# Designing a minibinder for a SAV_6107 family HEPN domain protein

The target is a SAV_6107 family HEPN domain-containing protein from Aestuariimicrobium, and the sequence used may be one domain of it.

Target sequence: MSHELLSSTSARAVRVADHHRIDLARAQTLVVTADLTPDPATRYLAAHHALRELAALALRARTGRPPRGSSNAGLWRVVAHHAPELAEWAGYLSAIQPRHDAAARGELPIGDREADDLVRDAQTFLEAVGRLRLDPGGRR

The site is a largely helical surface that mixes charged and nonpolar side chains. The binder is a 76-residue miniprotein that lays two helices against it.

Starting binder sequence: MEILAIIFGILFKIYKALQDKIDELEEDGDGDEEEIEKYLKQLQELFPILEEFFEIYEEAREERRRRRGRRRRRRR

This is the structural model for those sequences.
């Protein structure tokens, strides 16, 4: 079989596309779960978790590998590097990181409006990440 | 609403578990391509179920928006 190498390459390309679709579906369930969370502080934290998962899948879309452990602050910097079209998102989410960290420690009250705003951000970011091109050299 | 949140939590855990398994098989290098393909197909077979629950979620979300809009303020 002289085409076994080409077949293996095609299978890898299909798996990358399947991983991206699966990652999007998984992140989407997190966004919905956040929206359905009744306590606003918990809703905010859940929405932030969905945003982190979306960042991780954006990295997988550009690097081809599952992301492994990074600090929250470092994550946004890495996202901006590998997915420059998300740089404004990365800047925004980096800027809110200290507020999230304080809320996660129970040191900061979070109201319904702020929690719902972050859920809306997660929904919008999901759409932006869903439009990413899988090839690292491609723009738009 | 509470039941729907539980269902989406379960769906997240299922997707993550299957994805982690695929990642482990791909890391081994000798990865069983047939087993990887089997897990990928299982994830893809879950998509229609996920879509049905998203439709239920969207209907419930739209109903909440209508009730809020109608009962918040009355105009004379």
């Amino acid at each position: 079989m002289s085409h076994e190498l080409l077949s293996s390459t095609s299978a890898r390309a299909v798996r990358v596309a399947d991983h991206h679709r699966i990652d999007l579906a998984r992140a989407q369930t997190l966004v919905v779960t956040a929206d359905l969370t009744p306590d606003p502080a918990t809703r905010y934290l859940a929405a932030h978790h969905a945003l982190r998962e979306l960042a991780a899948l954006a990295l997988r879309a550009r690097t081809g590998r599952p992301p492994r452990g990074s600090s929250n602050a470092g994550l946004w910097r890495v996202v901006a590097h590998h997915a420059p079209e998300l740089a404004e998102w990365a800047g925004y989410l980096s800027a809110i990181q200290p507020r999230h960290d304080a809320a996660a420690r129970g040191e900061l009250p979070i109201g319904d409006r702020e929690a719902d705003d972050l859920v809306r951000d997660a929904q919008t970011f999901l759409e932006a990440v869903g439009r990413l091109r899988l090839d690292p050299g491609g723009r738009r | 609403m509470e039941i729907l949140a539980i269902i989406f939590g379960i769906l997240f855990k299922i997707y993550k578990a299957l994805q982690d398994k695929i990642d482990e098989l791909e890391e081994d290098g000798d990865g069983d391509e047939e087993e990887i393909e089997k897990y990928l197909k299982q994830l893809q077979e879950l998509f229609p179920i996920l879509e049905e629950f998203f439709e239920i979620y969207e209907e419930a979300r739209e109903e909440r928006r209508r009730r809020r809009g109608r009962r918040r303020r009355r105009r004379r």

All structures here are computed, and every verdict on binding is a prediction from the modelled interface, not a measurement. Each design is compared with the parent sequence, meaning the best binder so far. Edits always refer to the binder.

## F8V

Binder Phe8, in the first helix, rests against target Thr29 and Val32. With F8V the modelled interface deteriorates sharply, and no reliable placement emerges. Valine is probably too short to cover the surface that the ring reaches.

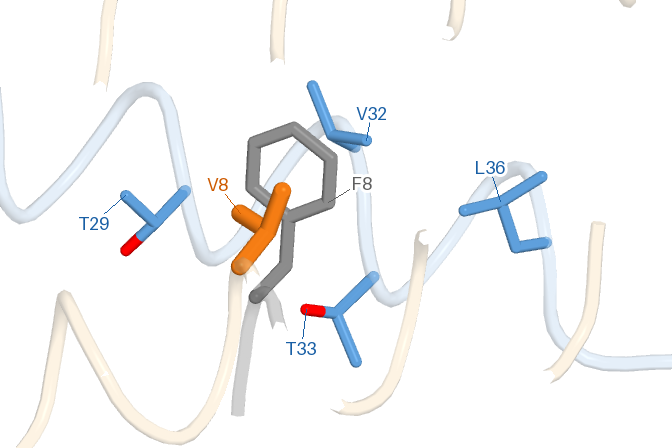
F8V overlaid on the parent's pose near target Thr29, Val32, Thr33 and Leu36, with the old side chain gray, the new one orange and target residues blue. Throughout, dashed lines are the polar contacts of just the one model drawn; the text goes by what most predictions agree on, which may be fewer bonds.

## F12V

One turn along, binder Phe12 lies against target Arg26 and Leu30. F12V is a poorer predicted binder, and its position on the target is uncertain. A small side chain likely cannot span the leucine and the arginine's hydrocarbon stem.

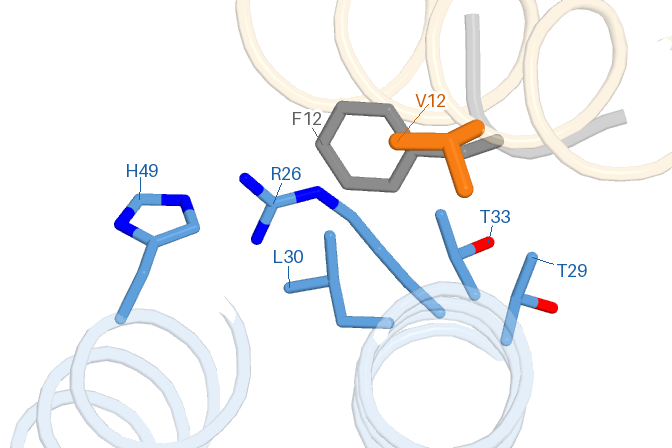
F12V beside target Arg26, Thr29, Leu30, Thr33 and His49.

## L4I and R61Y

Binder Leu4 contacts target Leu36, while binder Arg61, in the second helix, only grazes target Asp35 and Gln123. Together, L4I and R61Y are strongly disfavored by the calculation. Without a dependable pose, the contacts offer no explanation, and neither edit can be singled out.

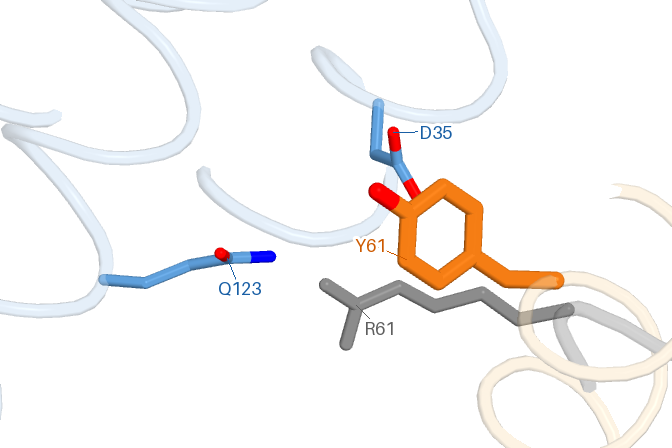
R61Y overlaid on the parent's pose near target Asp35 and Gln123.

## F8R

F8R puts a long, charged side chain where the binder's ring meets target Thr29 and Val32. By the model, this design is much less likely to bind, and it finds no settled position. Taken with F8V, this suggests that the spot needs both bulk and nonpolar character.

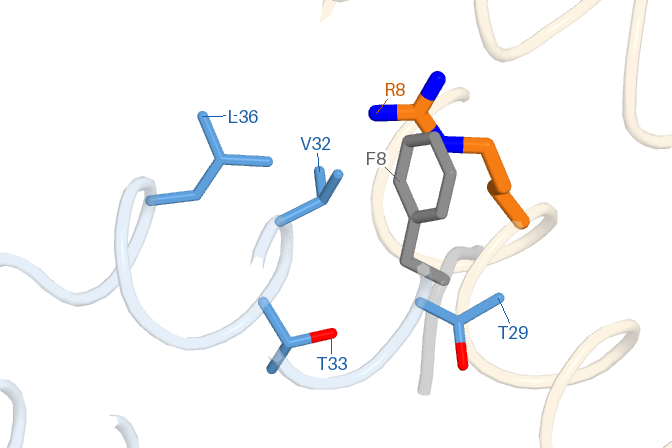
F8R overlaid on the parent's pose near target Thr29, Val32, Thr33 and Leu36.

## E26I

Binder Glu26 forms a salt bridge with target Arg15 and a hydrogen bond to target His19. E26I leaves predicted binding about the same, and the parent sequence stays.

The isoleucine only brushes target Ala11. The salt bridge from binder Asp23 to target Arg60 also goes, while binder Arg61 gains a hydrogen bond to target Gln123. These salt bridges seem dispensable, perhaps because water competes for exposed charges.

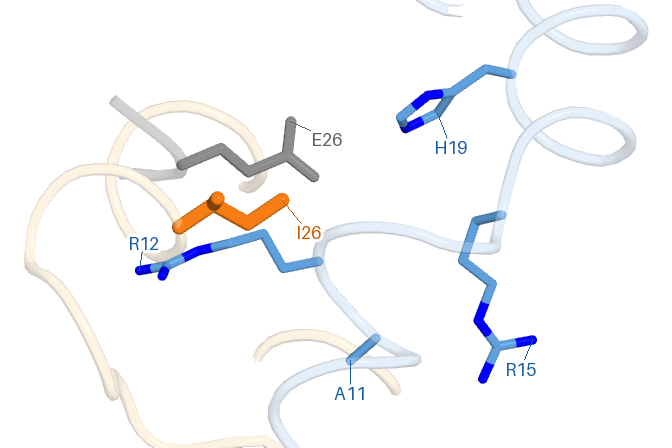
E26I beside target Ala11, Arg12, Arg15 and His19.

## E51Q

Binder Glu51, in the second helix, has no lasting contact with the target. E51Q, which removes its charge, is a better predicted binder and becomes the parent sequence.

The glutamine makes no steady contact either. Binder Arg61 gains a hydrogen bond to target Gln123, and binder Leu4 leaves target Leu36. Both changes also accompany E26I, so the contacts do not explain the gain.

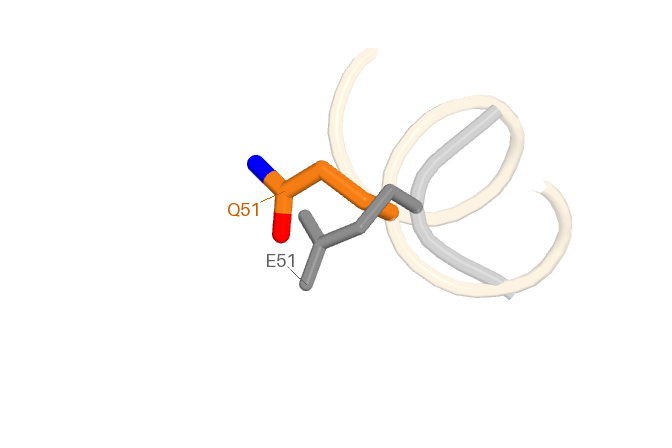
E51Q, with no target residue close enough to be drawn.

## R64P

Binder Arg64 pairs with target Asp35 in a salt bridge. The calculation heavily disfavors R64P and cannot place the binder with confidence. Proline removes the charge and lacks the backbone NH needed within a helix, so it may also distort the second helix.

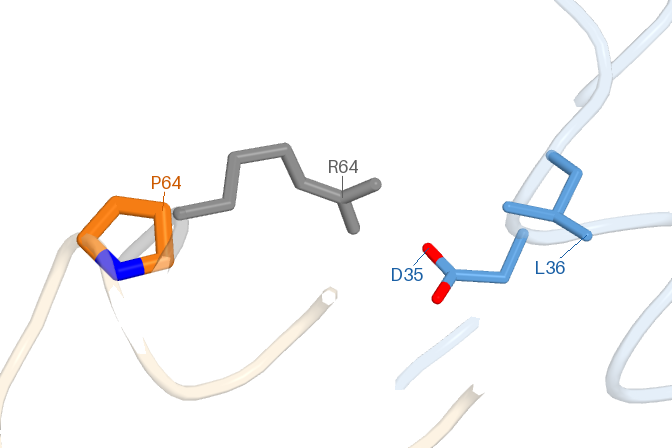
R64P overlaid on the parent's pose near target Asp35 and Leu36.

## L40M

In the parent sequence, Leu40 of the second helix makes only glancing contact with target Arg15, Asp18 and Ile22. With L40M the modelled interface improves, and the edit is carried forward.

Met40 settles against target Asp18, His19 and Ile22. Its longer, flexible chain probably reaches surface that branched leucine misses. The gain comes even though binder Arg65 now lies near the like-charged target Arg120.

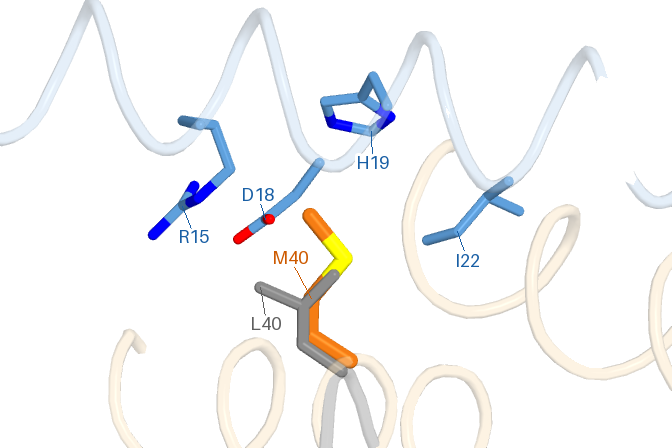
L40M beside target Arg15, Asp18, His19 and Ile22.

## F12Q and E26R

F12Q replaces the binder's ring at target Arg26 and Leu30, and E26R reverses the charge facing target Arg15 and His19. The pair makes a far poorer predicted binder.

Gln12 keeps only Leu30, and the new arginine just skims His19. Binder Lys16 moves against target Arg26, bringing positive charges together. Both the lost ring and charge repulsion could contribute.

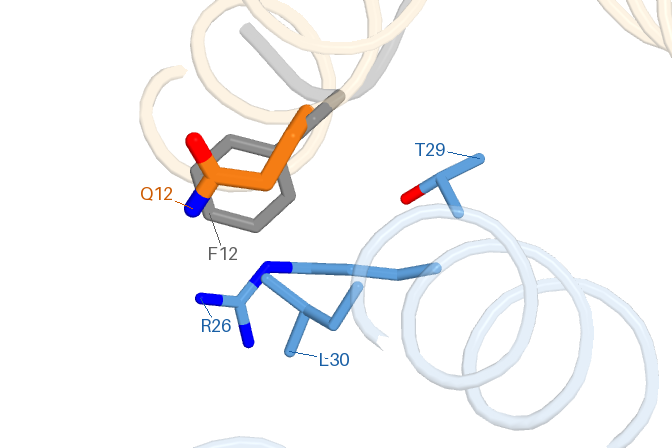
F12Q beside target Arg26, Thr29 and Leu30.

## F8N and Y57F

Binder Phe8 covers target Thr29 and Val32. Binder Tyr57 lies along target Val32, Asp35 and Leu36, with hydrogen bonds to Asp35 and Gln123. F8N with Y57F is less likely to bind, by the model.

The binder shifts. Asn8 hardly reaches target Thr29 and Thr33, while Phe57 contacts Thr29, Val32, Thr33 and Leu36 without the hydrogen bonds. The new ring may partly fill in for Phe8, though the two effects cannot be separated.

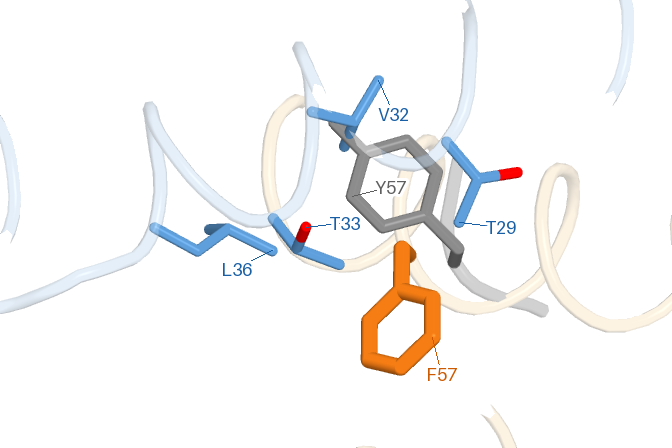
Y57F near target Thr29, Val32, Thr33 and Leu36, with the old binder overlaid on the new pose.

## Q19F

Binder Gln19 sits against target Ile22 and hydrogen-bonds to target Asp23 and Arg26. The modelled interface deteriorates badly with Q19F, leaving no trustworthy pose. A phenyl ring cannot replace the amide's hydrogen bonds and may crowd these charged partners.

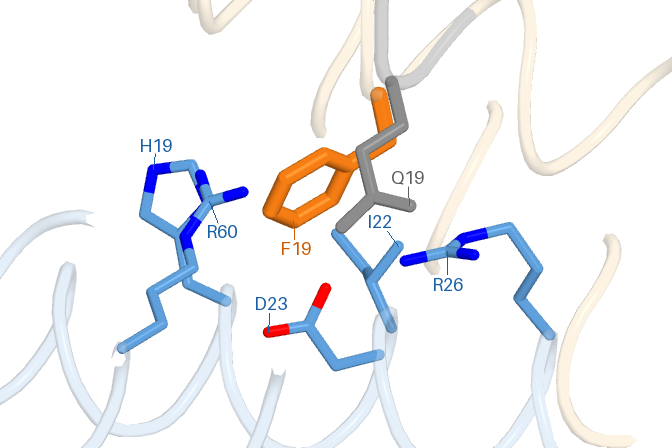
Q19F overlaid on the parent's pose near target His19, Ile22, Asp23, Arg26 and Arg60.

## K16Q and I22V

In the binder's first helix, Lys16 lightly touches target Arg26, and Ile22 does the same with target His19. K16Q with I22V is favored by the calculation, and both edits join the parent sequence.

Both contacts remain faint. Binder Glu27 gains a salt bridge to target Arg65, and binder Arg65 is no longer close to target Arg120. Removing a positive charge near Arg26 plausibly helps, but neither edit is tested alone.

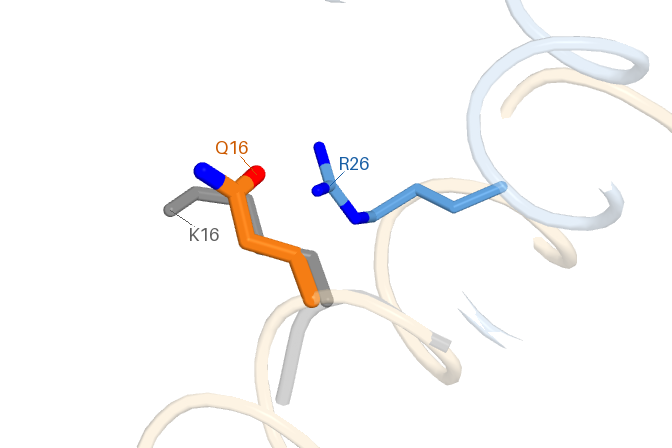
K16Q beside target Arg26.

## G9Q and F54V

Binder Gly9 is in marginal contact with target Thr33, and binder Phe54 leans on target Gln28 and Val32. Combining G9Q and F54V gives a much poorer predicted binder with no well-defined placement. Glutamine may crowd a close approach, valine may leave a gap, or both.

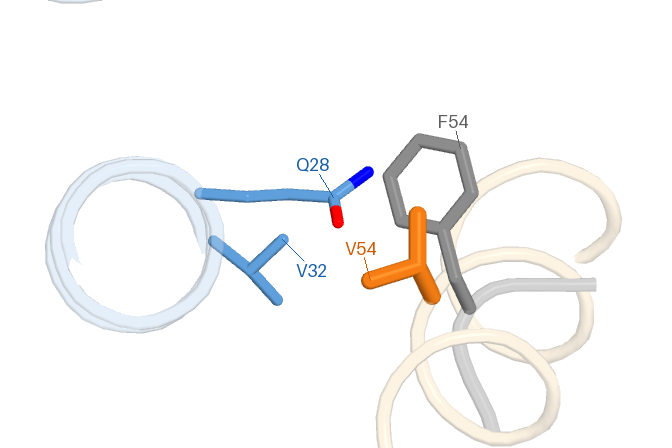
F54V overlaid on the parent's pose near target Gln28 and Val32.

## M40F

Binder Met40 fits against target Asp18, His19 and Ile22. M40F is strongly disfavored by the calculation.

The ring keeps these partners and adds target Arg15. However, binder Gln19 loses target Ile22, Asp23 and Arg26, and hydrogen-bonds to His19 instead. Rigid bulk seems to disturb neighboring contacts in a way that methionine does not.

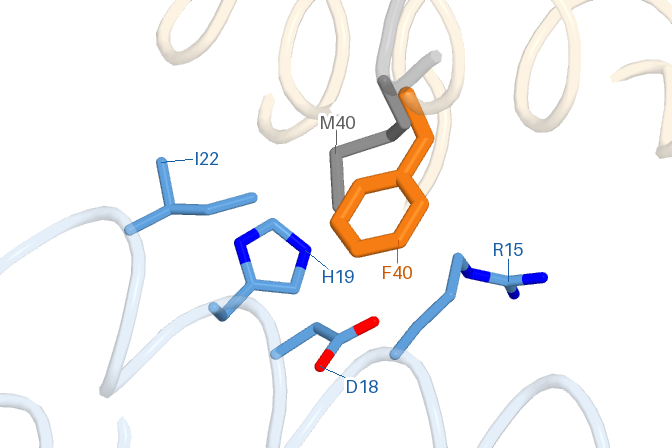
M40F beside target Arg15, Asp18, His19 and Ile22.

## F12Y

F12Y adds a hydroxyl to the binder's ring at target Arg26 and Leu30. The model rates this design far less likely to bind.

Tyr12 keeps both partners, and some nonpolar contacts appear elsewhere, but binder Glu27 loses target Arg65. That hardly explains so large a drop. The hydroxyl may be poorly accommodated, which together with F12V suggests a close fit to phenylalanine.

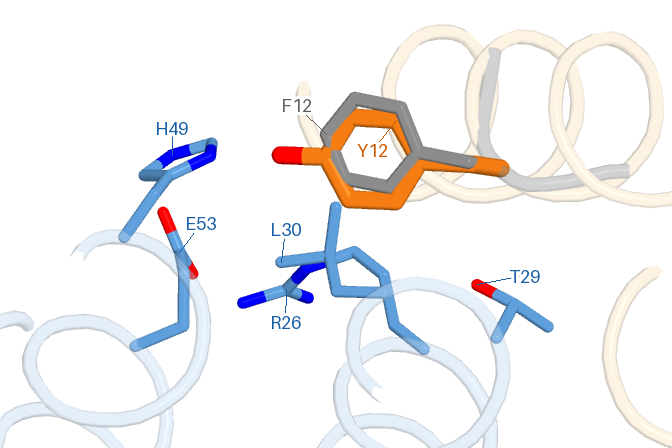
F12Y beside target Arg26, Thr29, Leu30, His49 and Glu53.

## Q44F

Binder Gln44 hydrogen-bonds to target Asp18. With Q44F the modelled interface is essentially no better or worse, so the parent sequence is kept.

Phe44 lies against target Asp18, Arg21 and Ile22. The added packing may offset the loss of the hydrogen bond and of the bridge from binder Glu27 to target Arg65.

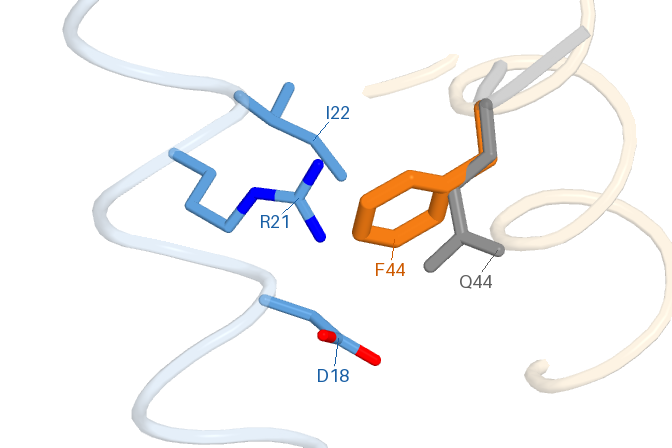
Q44F beside target Asp18, Arg21 and Ile22.

## D23E and F47Y

Binder Asp23 forms a salt bridge with target Arg60, and binder Phe47 covers target Arg21, Ile22 and Ala25. With D23E and F47Y together, the modelled interface deteriorates markedly.

The longer Glu23 loses its bridge and approaches the like-charged target Asp23, while Tyr47 loses Ile22. Binder Phe12 and Gln19 also lose interactions with target Arg26. Either edit could be responsible.

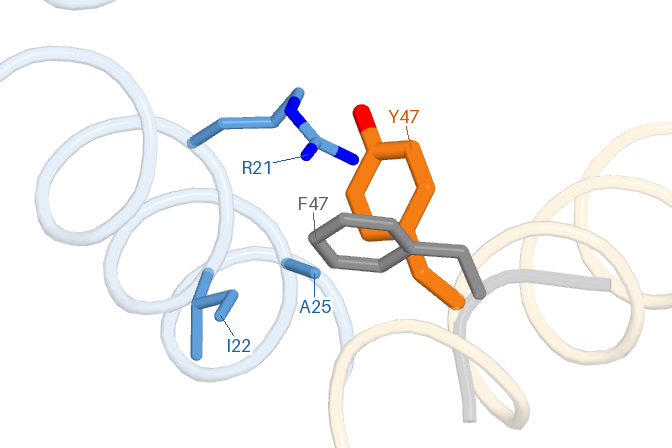
F47Y beside target Arg21, Ile22 and Ala25.

## The resulting binder

The best design carries K16Q, I22V, L40M and E51Q. It is a far better predicted binder than the start, with a confidently modelled interface.

Final binder sequence: MEILAIIFGILFKIYQALQDKVDELEEDGDGDEEEIEKYMKQLQELFPILQEFFEIYEEAREERRRRRGRRRRRRR

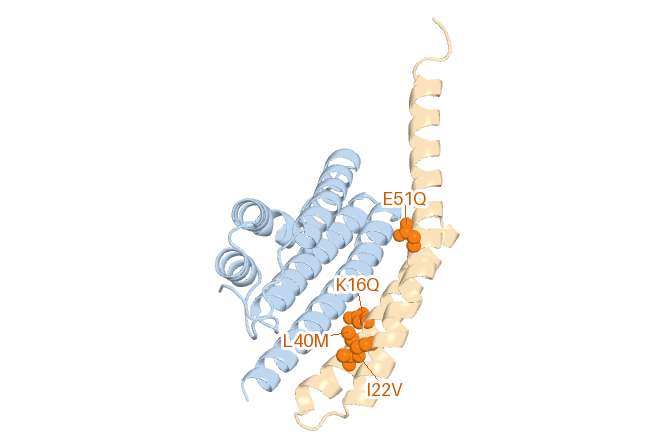
The final complex, with the target pale blue, the binder pale orange and side chains that differ from the start as orange spheres.

## What this target wants

The predictions favor large nonpolar side chains along the target helix from Ile22 to Leu36. Binder Phe8 covers Thr29 and Val32, and binder Phe12 covers Arg26 and Leu30. Binder Tyr15, Phe47, Phe54 and Tyr57 extend this aromatic surface, although none is tested alone. Near target Ile22, the model prefers flexible methionine at binder position 40 and hydrogen-bonding glutamine at 19.

Acidic binder residues meet target Arg15, Arg60, Arg65 and Arg68, though binder Glu26 can give way to isoleucine. Position 44 accepts glutamine or phenylalanine. Neutral glutamine is favored at 51, as is Gln16 together with Val22.

The predictions argue against shrinking the rings at binder positions 8 and 12 or adding polarity to them. They also disfavor phenylalanine at 19 or 40 and proline at 64. Placing like charges near target Arg26 or Asp23 is probably best avoided too, although that evidence comes only from paired edits.